# Editing an antibody Fv against a Pseudomonas VRR-NUC domain protein

Target, a VRR-NUC domain-containing protein from Pseudomonas: MGVNFIPSEHDEQCALIQWFDLQYPALKERLAAVPNAGKMPAHVGRKMNLEGRRKGYPDLQLLIPHNGYHGLIVEMKRVKGGKIEPEQLEWLEWFAAMGYRAVVCKGFEAAKLVIVEYLDGFSFNKNHKV

Starting antibody Fv: VH: EVKLLESGPGLVQPSQTLSLTCTVSGFSLTKYGVSWVRQPPGKGLEWIAAIYYSGRKEYNSALKSRLSINRDTSKSQVFLKMNSLQTEDTAIYFCTRIDPLTPFDYWGPGTMVTVSS VL: DIQMTQSPPSLSASLGDKVTITCQASQDVDIFLAWYQQKPGKAPRQLIRYVEYLSLGTPSRFSGSGSGRDFSFSISNVASEDIASYYCLQYDGGFTFGAGTKLEIK

A model of the two together, with the target as the first chain:
Amino acid sequence: MGVNFIPSEHDEQCALIQWFDLQYPALKERLAAVPNAGKMPAHVGRKMNLEGRRKGYPDLQLLIPHNGYHGLIVEMKRVKGGKIEPEQLEWLEWFAAMGYRAVVCKGFEAAKLVIVEYLDGFSFNKNHKV
Amino acid sequence: EVKLLESGPGLVQPSQTLSLTCTVSGFSLTKYGVSWVRQPPGKGLEWIAAIYYSGRKEYNSALKSRLSINRDTSKSQVFLKMNSLQTEDTAIYFCTRIDPLTPFDYWGPGTMVTVSS
Amino acid sequence: DIQMTQSPPSLSASLGDKVTITCQASQDVDIFLAWYQQKPGKAPRQLIRYVEYLSLGTPSRFSGSGSGRDFSFSISNVASEDIASYYCLQYDGGFTFGAGTKLEIK
Repeated sequence: MGVNFIPSEHDEQCALIQWFDLQYPALKERLAAVPNAGKMPAHVGRKMNLEGRRKGYPDLQLLIPHNGYHGLIVEMKRVKGGKIEPEQLEWLEWFAAMGYRAVVCKGFEAAKLVIVEYLDGFSFNKNHKV
Repeated sequence: EVKLLESGPGLVQPSQTLSLTCTVSGFSLTKYGVSWVRQPPGKGLEWIAAIYYSGRKEYNSALKSRLSINRDTSKSQVFLKMNSLQTEDTAIYFCTRIDPLTPFDYWGPGTMVTVSS
Repeated sequence: DIQMTQSPPSLSASLGDKVTITCQASQDVDIFLAWYQQKPGKAPRQLIRYVEYLSLGTPSRFSGSGSGRDFSFSISNVASEDIASYYCLQYDGGFTFGAGTKLEIK
């Protein structure tokens, strides 16, 4: 039974990105990941921090204004055993205060439902005149 | 300032339908959901129903067959209807605001509903 | 449906005591657990969200812990203004309150 496997956060995020691009071909690539900290040599980590990497910054962003929000910000967690770190919660609360829709999602299925809900009623007409 | 205010009939008879209104100000129903929570006298809190910012609805499964939640975003109002009232439905009914990060962050003062002959 | 079993249903404390209230979920609710305070005749107020994070205006003598199905809420240095009922709330699937705990001061 393939569904008894608990995918890593990486696996869930990869599935979500692939699903999004197929489900919303007119919006392909607009659900974007922000590089997060991982295991790396210390000098690489210092370079990324100097370049503006921020501890706890949310995993995914969809910067399409809709329903009075400036965009959708998603923090991905594993289906089970995930944690939210203080810095992650602080970032999510910051985005919510700034007029974004900010959410914590347990895996691919939860994130999919959130995105479908967020984009409900959204219309992108690439042939529409200016 | 975020505010929620419940209004309703006060006294209703068994088998009748309860109609409650939550009037909100200081936020838009297109950005925040609203939920109904009730509390029988001397008892605990019971979630009843929610309507989210998208218009999506969710009901307490034990009560679902008797409930309807709706909204009018242009009037900043959320409505709860409960059919087939019984004396056990006597409670203070609160409306409260929802967002995905901070559930039930602001509450109305509640309105007492008494179901009695 | 997710059920929440809260205990004790009531407790009595002296000023300055530490008290602890527990909630157990019928299934894993992960970190989606909040605590509310309700003073007599008032609407509830959120004290804690995401198990352990103090909501705005919550004094630091309040704390929460736990994960999965088992959660605890504690008040250290109980004060007279803490006379209230306390409720856990799961918000992982739908919303379910615990039955509540009434705190009284001897």

Binder residues carry H: for the heavy chain or L: for the light chain, and target residues have no prefix. Numbering is sequential along each chain.

The site combines a strand stretch from R101 to K106, helical surfaces bearing L89, L92, E93, L113 and E117, and loops around Y69 and I84. Nothing here is measured: the structures are computed, and each binding change reflects a model's assessment of the interface. Each variant is built on and compared with the reference, the best design so far.

## H:L101W

What happens when this CDR-H3 leucine becomes tryptophan?

Result: Predicted affinity decreases sharply. The leucine sits against L92, E93 and A102, whereas the variant has no reliable placement on the target. The space between helix and strand is probably too tight for an indole ring.

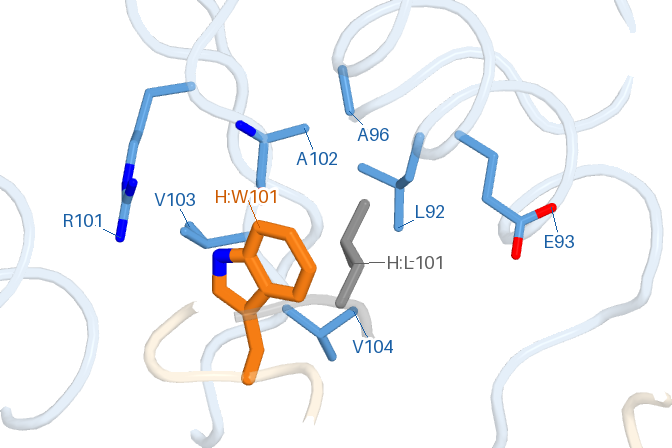
H:L101W overlaid on the reference pose near L92, E93 and A102, with the old side chain gray, the new one orange and target residues blue. The close-ups each come from a single predicted structure, whose polar contacts are dashed; some don't hold up in repeat predictions, and the text doesn't count them.

## H:S54I + H:R56E + H:P100S + L:I31T

How do these edits across CDR-H2, CDR-H3 and CDR-L1 fare together?

Result: The variant ranks far lower, and its pose is uncertain. In the reference, H:S54 hydrogen-bonds to E117 and H:R56 forms a salt bridge with it. Isoleucine cannot make that hydrogen bond, and glutamate would bring a like charge. The other edits put polar groups where H:P100 meets R101 and V103 and where L:I31 meets I84. Any of these could contribute.

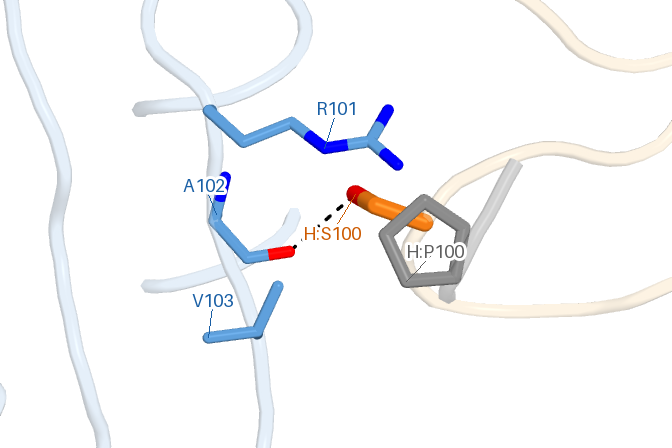
H:P100S beside R101, A102 and V103.

## L:Y50S

What does serine do in place of this CDR-L2 tyrosine?

Result: Predicted binding is much weaker. The tyrosine rests against L89, and without it the model finds no dependable complex. Serine is probably too small and polar to cover that hydrophobic surface.

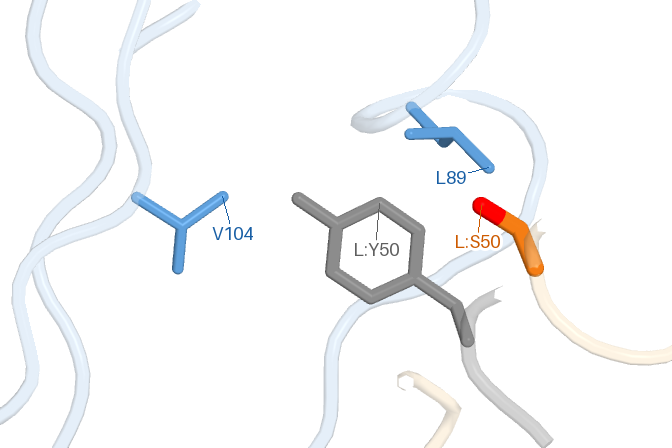
L:Y50S with L89 and V104.

## L:R49L

How does leucine compare with arginine at this framework position?

Result: The variant is far less likely to bind, by the model, and cannot be placed with confidence. Arginine forms a salt bridge with E93. Leucine offers that carboxylate neither a charge nor a hydrogen bond, which may explain the drop.

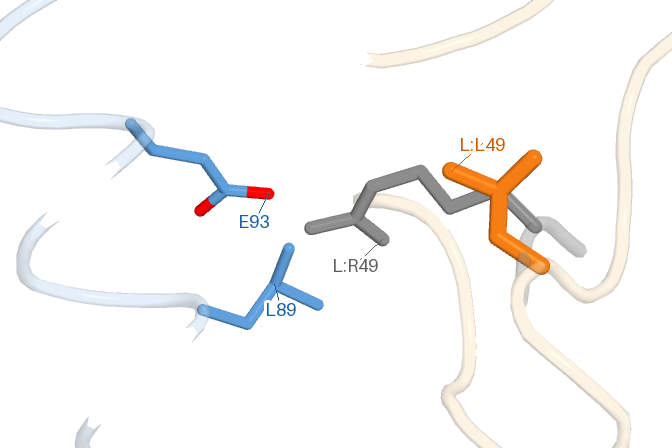
L:R49L near L89 and E93.

## H:R56K

What follows from exchanging one positive residue for another in CDR-H2?

Result: Predicted affinity falls steeply, leaving no trustworthy pose. The arginine pairs with E117. Since lysine keeps the charge, the longer reach or broader hydrogen-bonding group of arginine seems to matter.

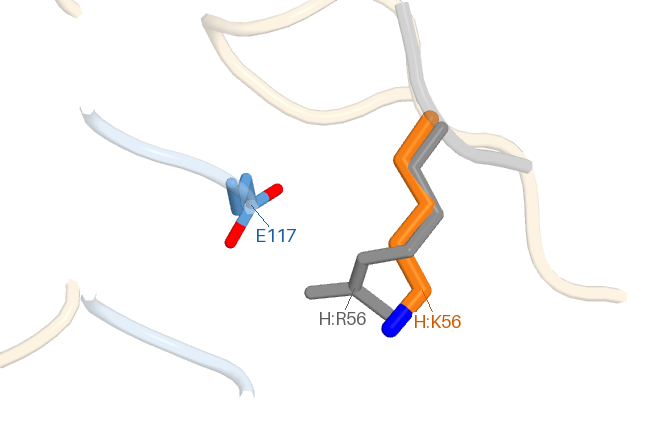
H:R56K next to E117.

## H:Y53E

What if this CDR-H2 tyrosine becomes glutamate?

Result: This is expected to be a much weaker binder, with an unresolved pose. The ring lies against Y69, R101 and E117. Glutamate might pair with R101, but it gives up nonpolar surface and would place a negative charge near E117.

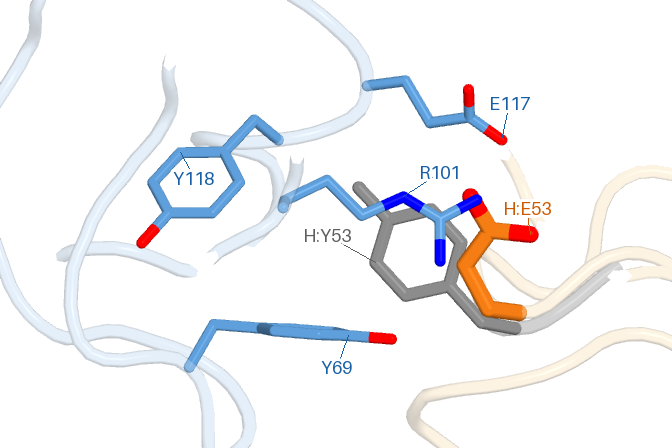
H:Y53E overlaid on the reference pose among Y69, R101, E117 and Y118.

## H:Y53I

How does isoleucine fare at the same position?

Result: It ranks far below the reference, and the model cannot settle on a complex. Isoleucine is hydrophobic, but its branch close to the backbone may fit poorly where the tyrosine meets Y69, R101 and E117.

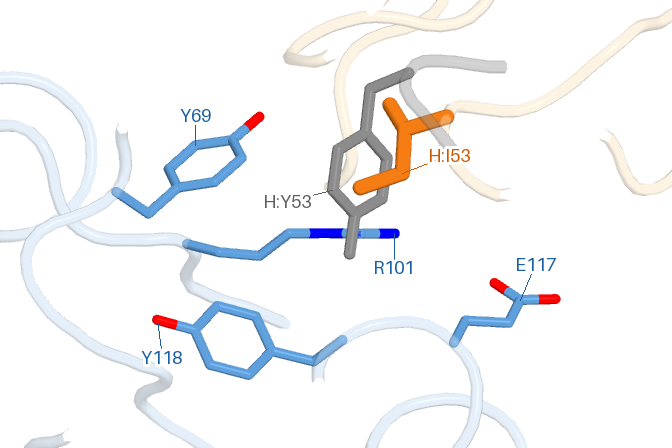
H:Y53I with Y69, R101, E117 and Y118.

## H:Y53V

And what about valine?

Result: Predicted binding is again much weaker, with no reliable pose. Valine branches like isoleucine and is smaller still, so it may fail to reach R101 and the other neighbors of the ring.

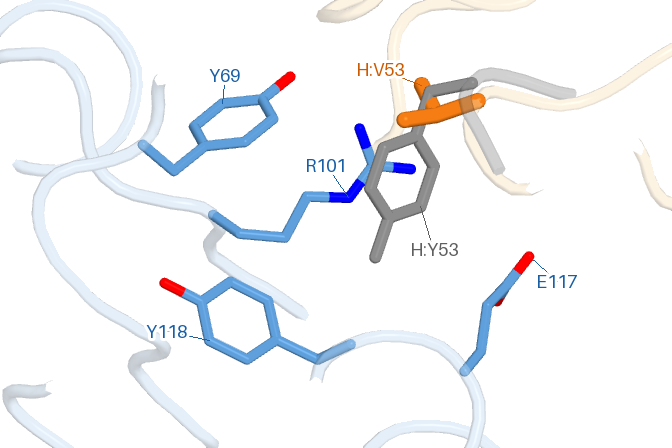
H:Y53V overlaid on the reference pose near Y69, R101 and E117.

## L:R49Y

What does tyrosine do at the framework position facing E93?

Result: Predicted affinity increases, and this variant becomes the reference. The salt bridge gives way to a hydrogen bond with E93, while the ring adds contact with L89. Given the leucine result, E93 appears to need a polar partner, though not necessarily a charged one.

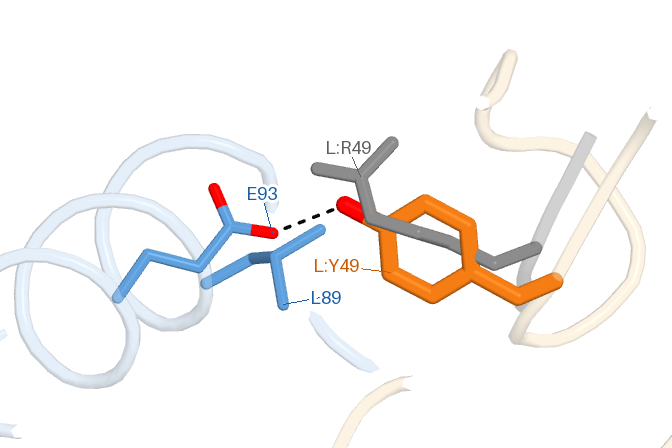
L:R49Y beside L89 and E93.

## H:T30L + H:Y53L + L:I31F + L:F32V

How do these hydrophobic substitutions in CDR-H1, CDR-H2 and CDR-L1 behave together?

Result: The variant ranks higher, and all four edits carry forward. L:F31 keeps the isoleucine's contacts with K83 and I84 and extends to G82, V104 and K106. L:V32 only grazes K106, where the former phenylalanine lay against both V104 and K106, so the aromatic coverage effectively shifts by one position.

H:L30 settles against N67, which threonine hardly reached. H:L53 keeps contact with R101 but gives up Y69 and E117. Elsewhere, H:S54 gains D120, H:R56 gains L113 and H:P100 gains V103, while H:L101 loses A102. No single edit can take the credit, although leucine is tolerated at H:53 in this setting.

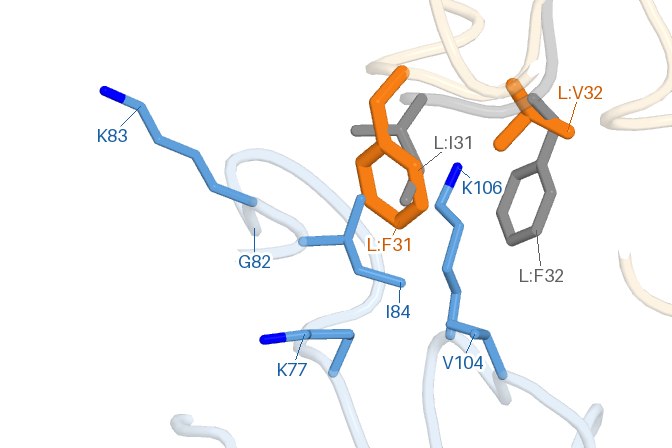
L:I31F + L:F32V with G82, K83, I84, V104 and K106.

## H:Y32R + H:R56S + L:Y49F + L:Y53P

What comes of combining these heavy- and light-chain edits?

Result: The model rates binding as far less likely and gives no firm pose. H:R56S removes the charge that pairs with E117, and L:Y49F removes the hydroxyl that bonds to E93. L:Y53P replaces a tyrosine that hydrogen-bonds to the I84 backbone and touches P86 and L89. H:Y32 only brushes Y69 in the reference. The loss of polar partners is a plausible cause, but the individual effects cannot be separated.

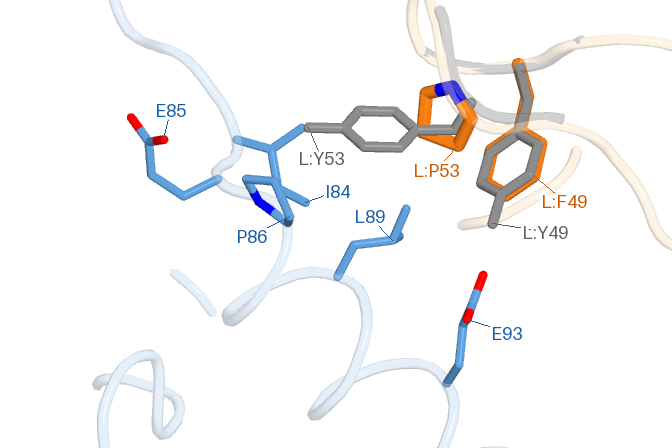
L:Y53P + L:Y49F near I84, P86, L89 and E93.

## H:P100R

How does arginine compare with this CDR-H3 proline?

Result: Predicted affinity decreases greatly. Arginine still touches R101 and V103, but it brings a positive charge close to R101. The backbone hydrogen bond from H:K31 to R101 disappears, as does the contact of L:D28 with K80. Repulsion is a likely cause, and losing proline's rigidity may add to it.

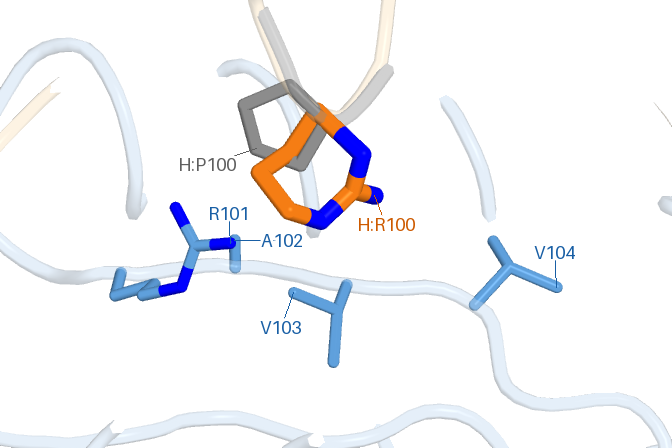
H:P100R beside R101, A102, V103 and V104.

## H:L53Y + L:V29I + L:F31V + L:Y49R

What happens when two starting residues return alongside two CDR-L1 edits?

Result: The variant is expected to be a far weaker binder, and its placement is unreliable. L:F31V removes the ring spanning the I84 loop, V104 and K106, with L:V32 probably too small to compensate. L:Y49R undoes an edit that helped on its own. H:L53Y restores the original residue beside R101, and L:V29I alters one that scarcely reaches K106. No edit can be singled out.

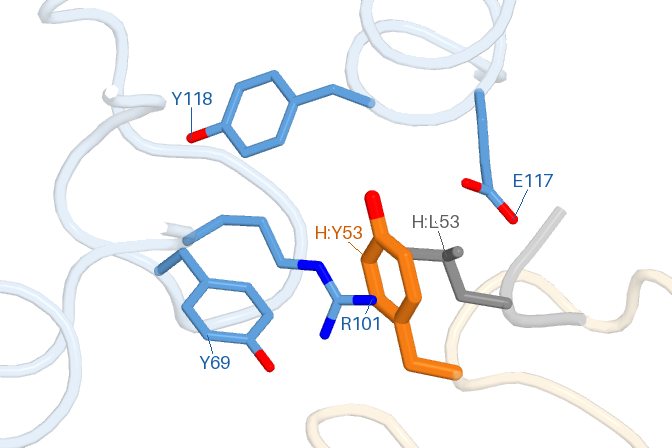
H:L53Y among Y69, R101, E117 and Y118.

## L:Y53H

What does histidine do in place of this CDR-L2 tyrosine?

Result: Predicted binding is essentially unchanged, and the reference keeps tyrosine. Histidine retains L89 but loses P86 and the hydrogen bond to the I84 backbone, while L:D28 loses K80. These interactions seem dispensable here, at least with a ring still against L89.

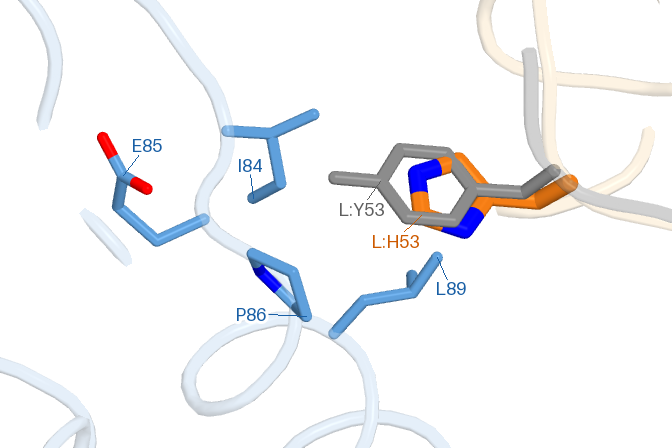
L:Y53H with I84, P86 and L89.

## L:Y91W

What if this CDR-L3 tyrosine becomes tryptophan?

Result: Predicted affinity increases, and the edit is kept. Neither residue makes a lasting contact with the target, though H:L101 regains A102. The larger ring may support CDR-H3 from within the Fv, but the contacts do not establish a cause.

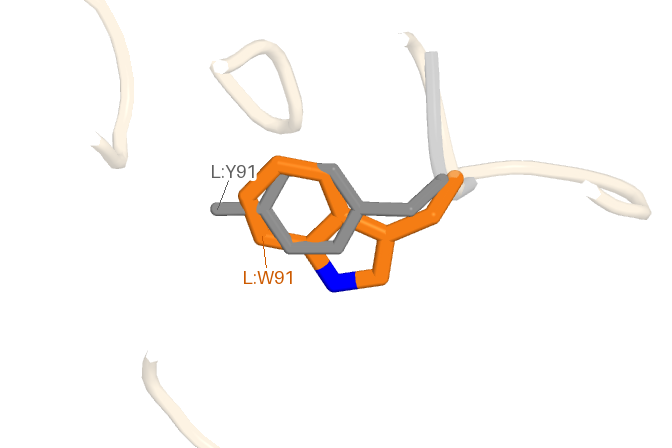
L:Y91W, with no target residue close enough to be drawn.

## The resulting design

The best design carries H:T30L + H:Y53L + L:I31F + L:F32V + L:R49Y + L:Y91W. It ranks far higher than the start, and its interface is predicted with confidence.

Final sequence: VH: EVKLLESGPGLVQPSQTLSLTCTVSGFSLLKYGVSWVRQPPGKGLEWIAAIYLSGRKEYNSALKSRLSINRDTSKSQVFLKMNSLQTEDTAIYFCTRIDPLTPFDYWGPGTMVTVSS VL: DIQMTQSPPSLSASLGDKVTITCQASQDVDFVLAWYQQKPGKAPRQLIYYVEYLSLGTPSRFSGSGSGRDFSFSISNVASEDIASYYCLQWDGGFTFGAGTKLEIK

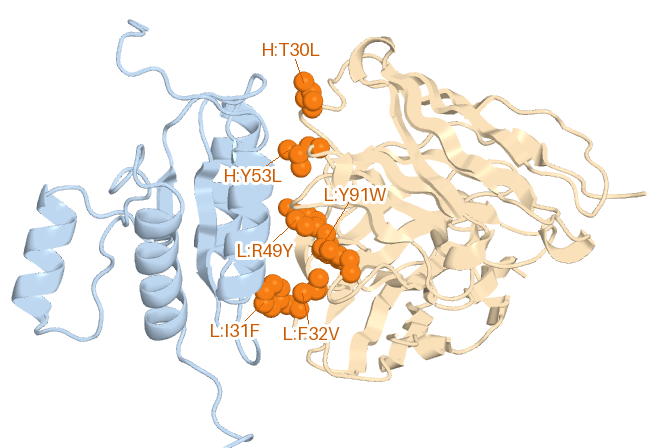
The whole final complex, with the target pale blue, the binder pale orange and side chains that differ from the start as orange spheres.

## What does this target want from a binder?

The predictions favor hydrophobic coverage with well-placed polar partners. Around L89, that means tyrosine at L:50 and a tyrosine at L:49 that also hydrogen-bonds to E93, while L:53 accepts tyrosine or histidine. CDR-H3 is best served by leucine at H:101, against L92 and A102, and proline at H:100, against R101 and V103. E117 favors arginine at H:56, with H:S54 supplying a hydrogen bond.

Phenylalanine at L:31, valine at L:32 and leucines at H:30 and H:53 are favored as a set, and tryptophan at L:91 appears to help indirectly. L:D30 and L:D92 complement the lysines K80 and K106 in the modelled complex, though neither is tested by an edit.

The predictions argue against tryptophan at H:101, positive charge at H:100, lysine at H:56, serine at L:50, leucine at L:49, and glutamate, isoleucine or valine at H:53.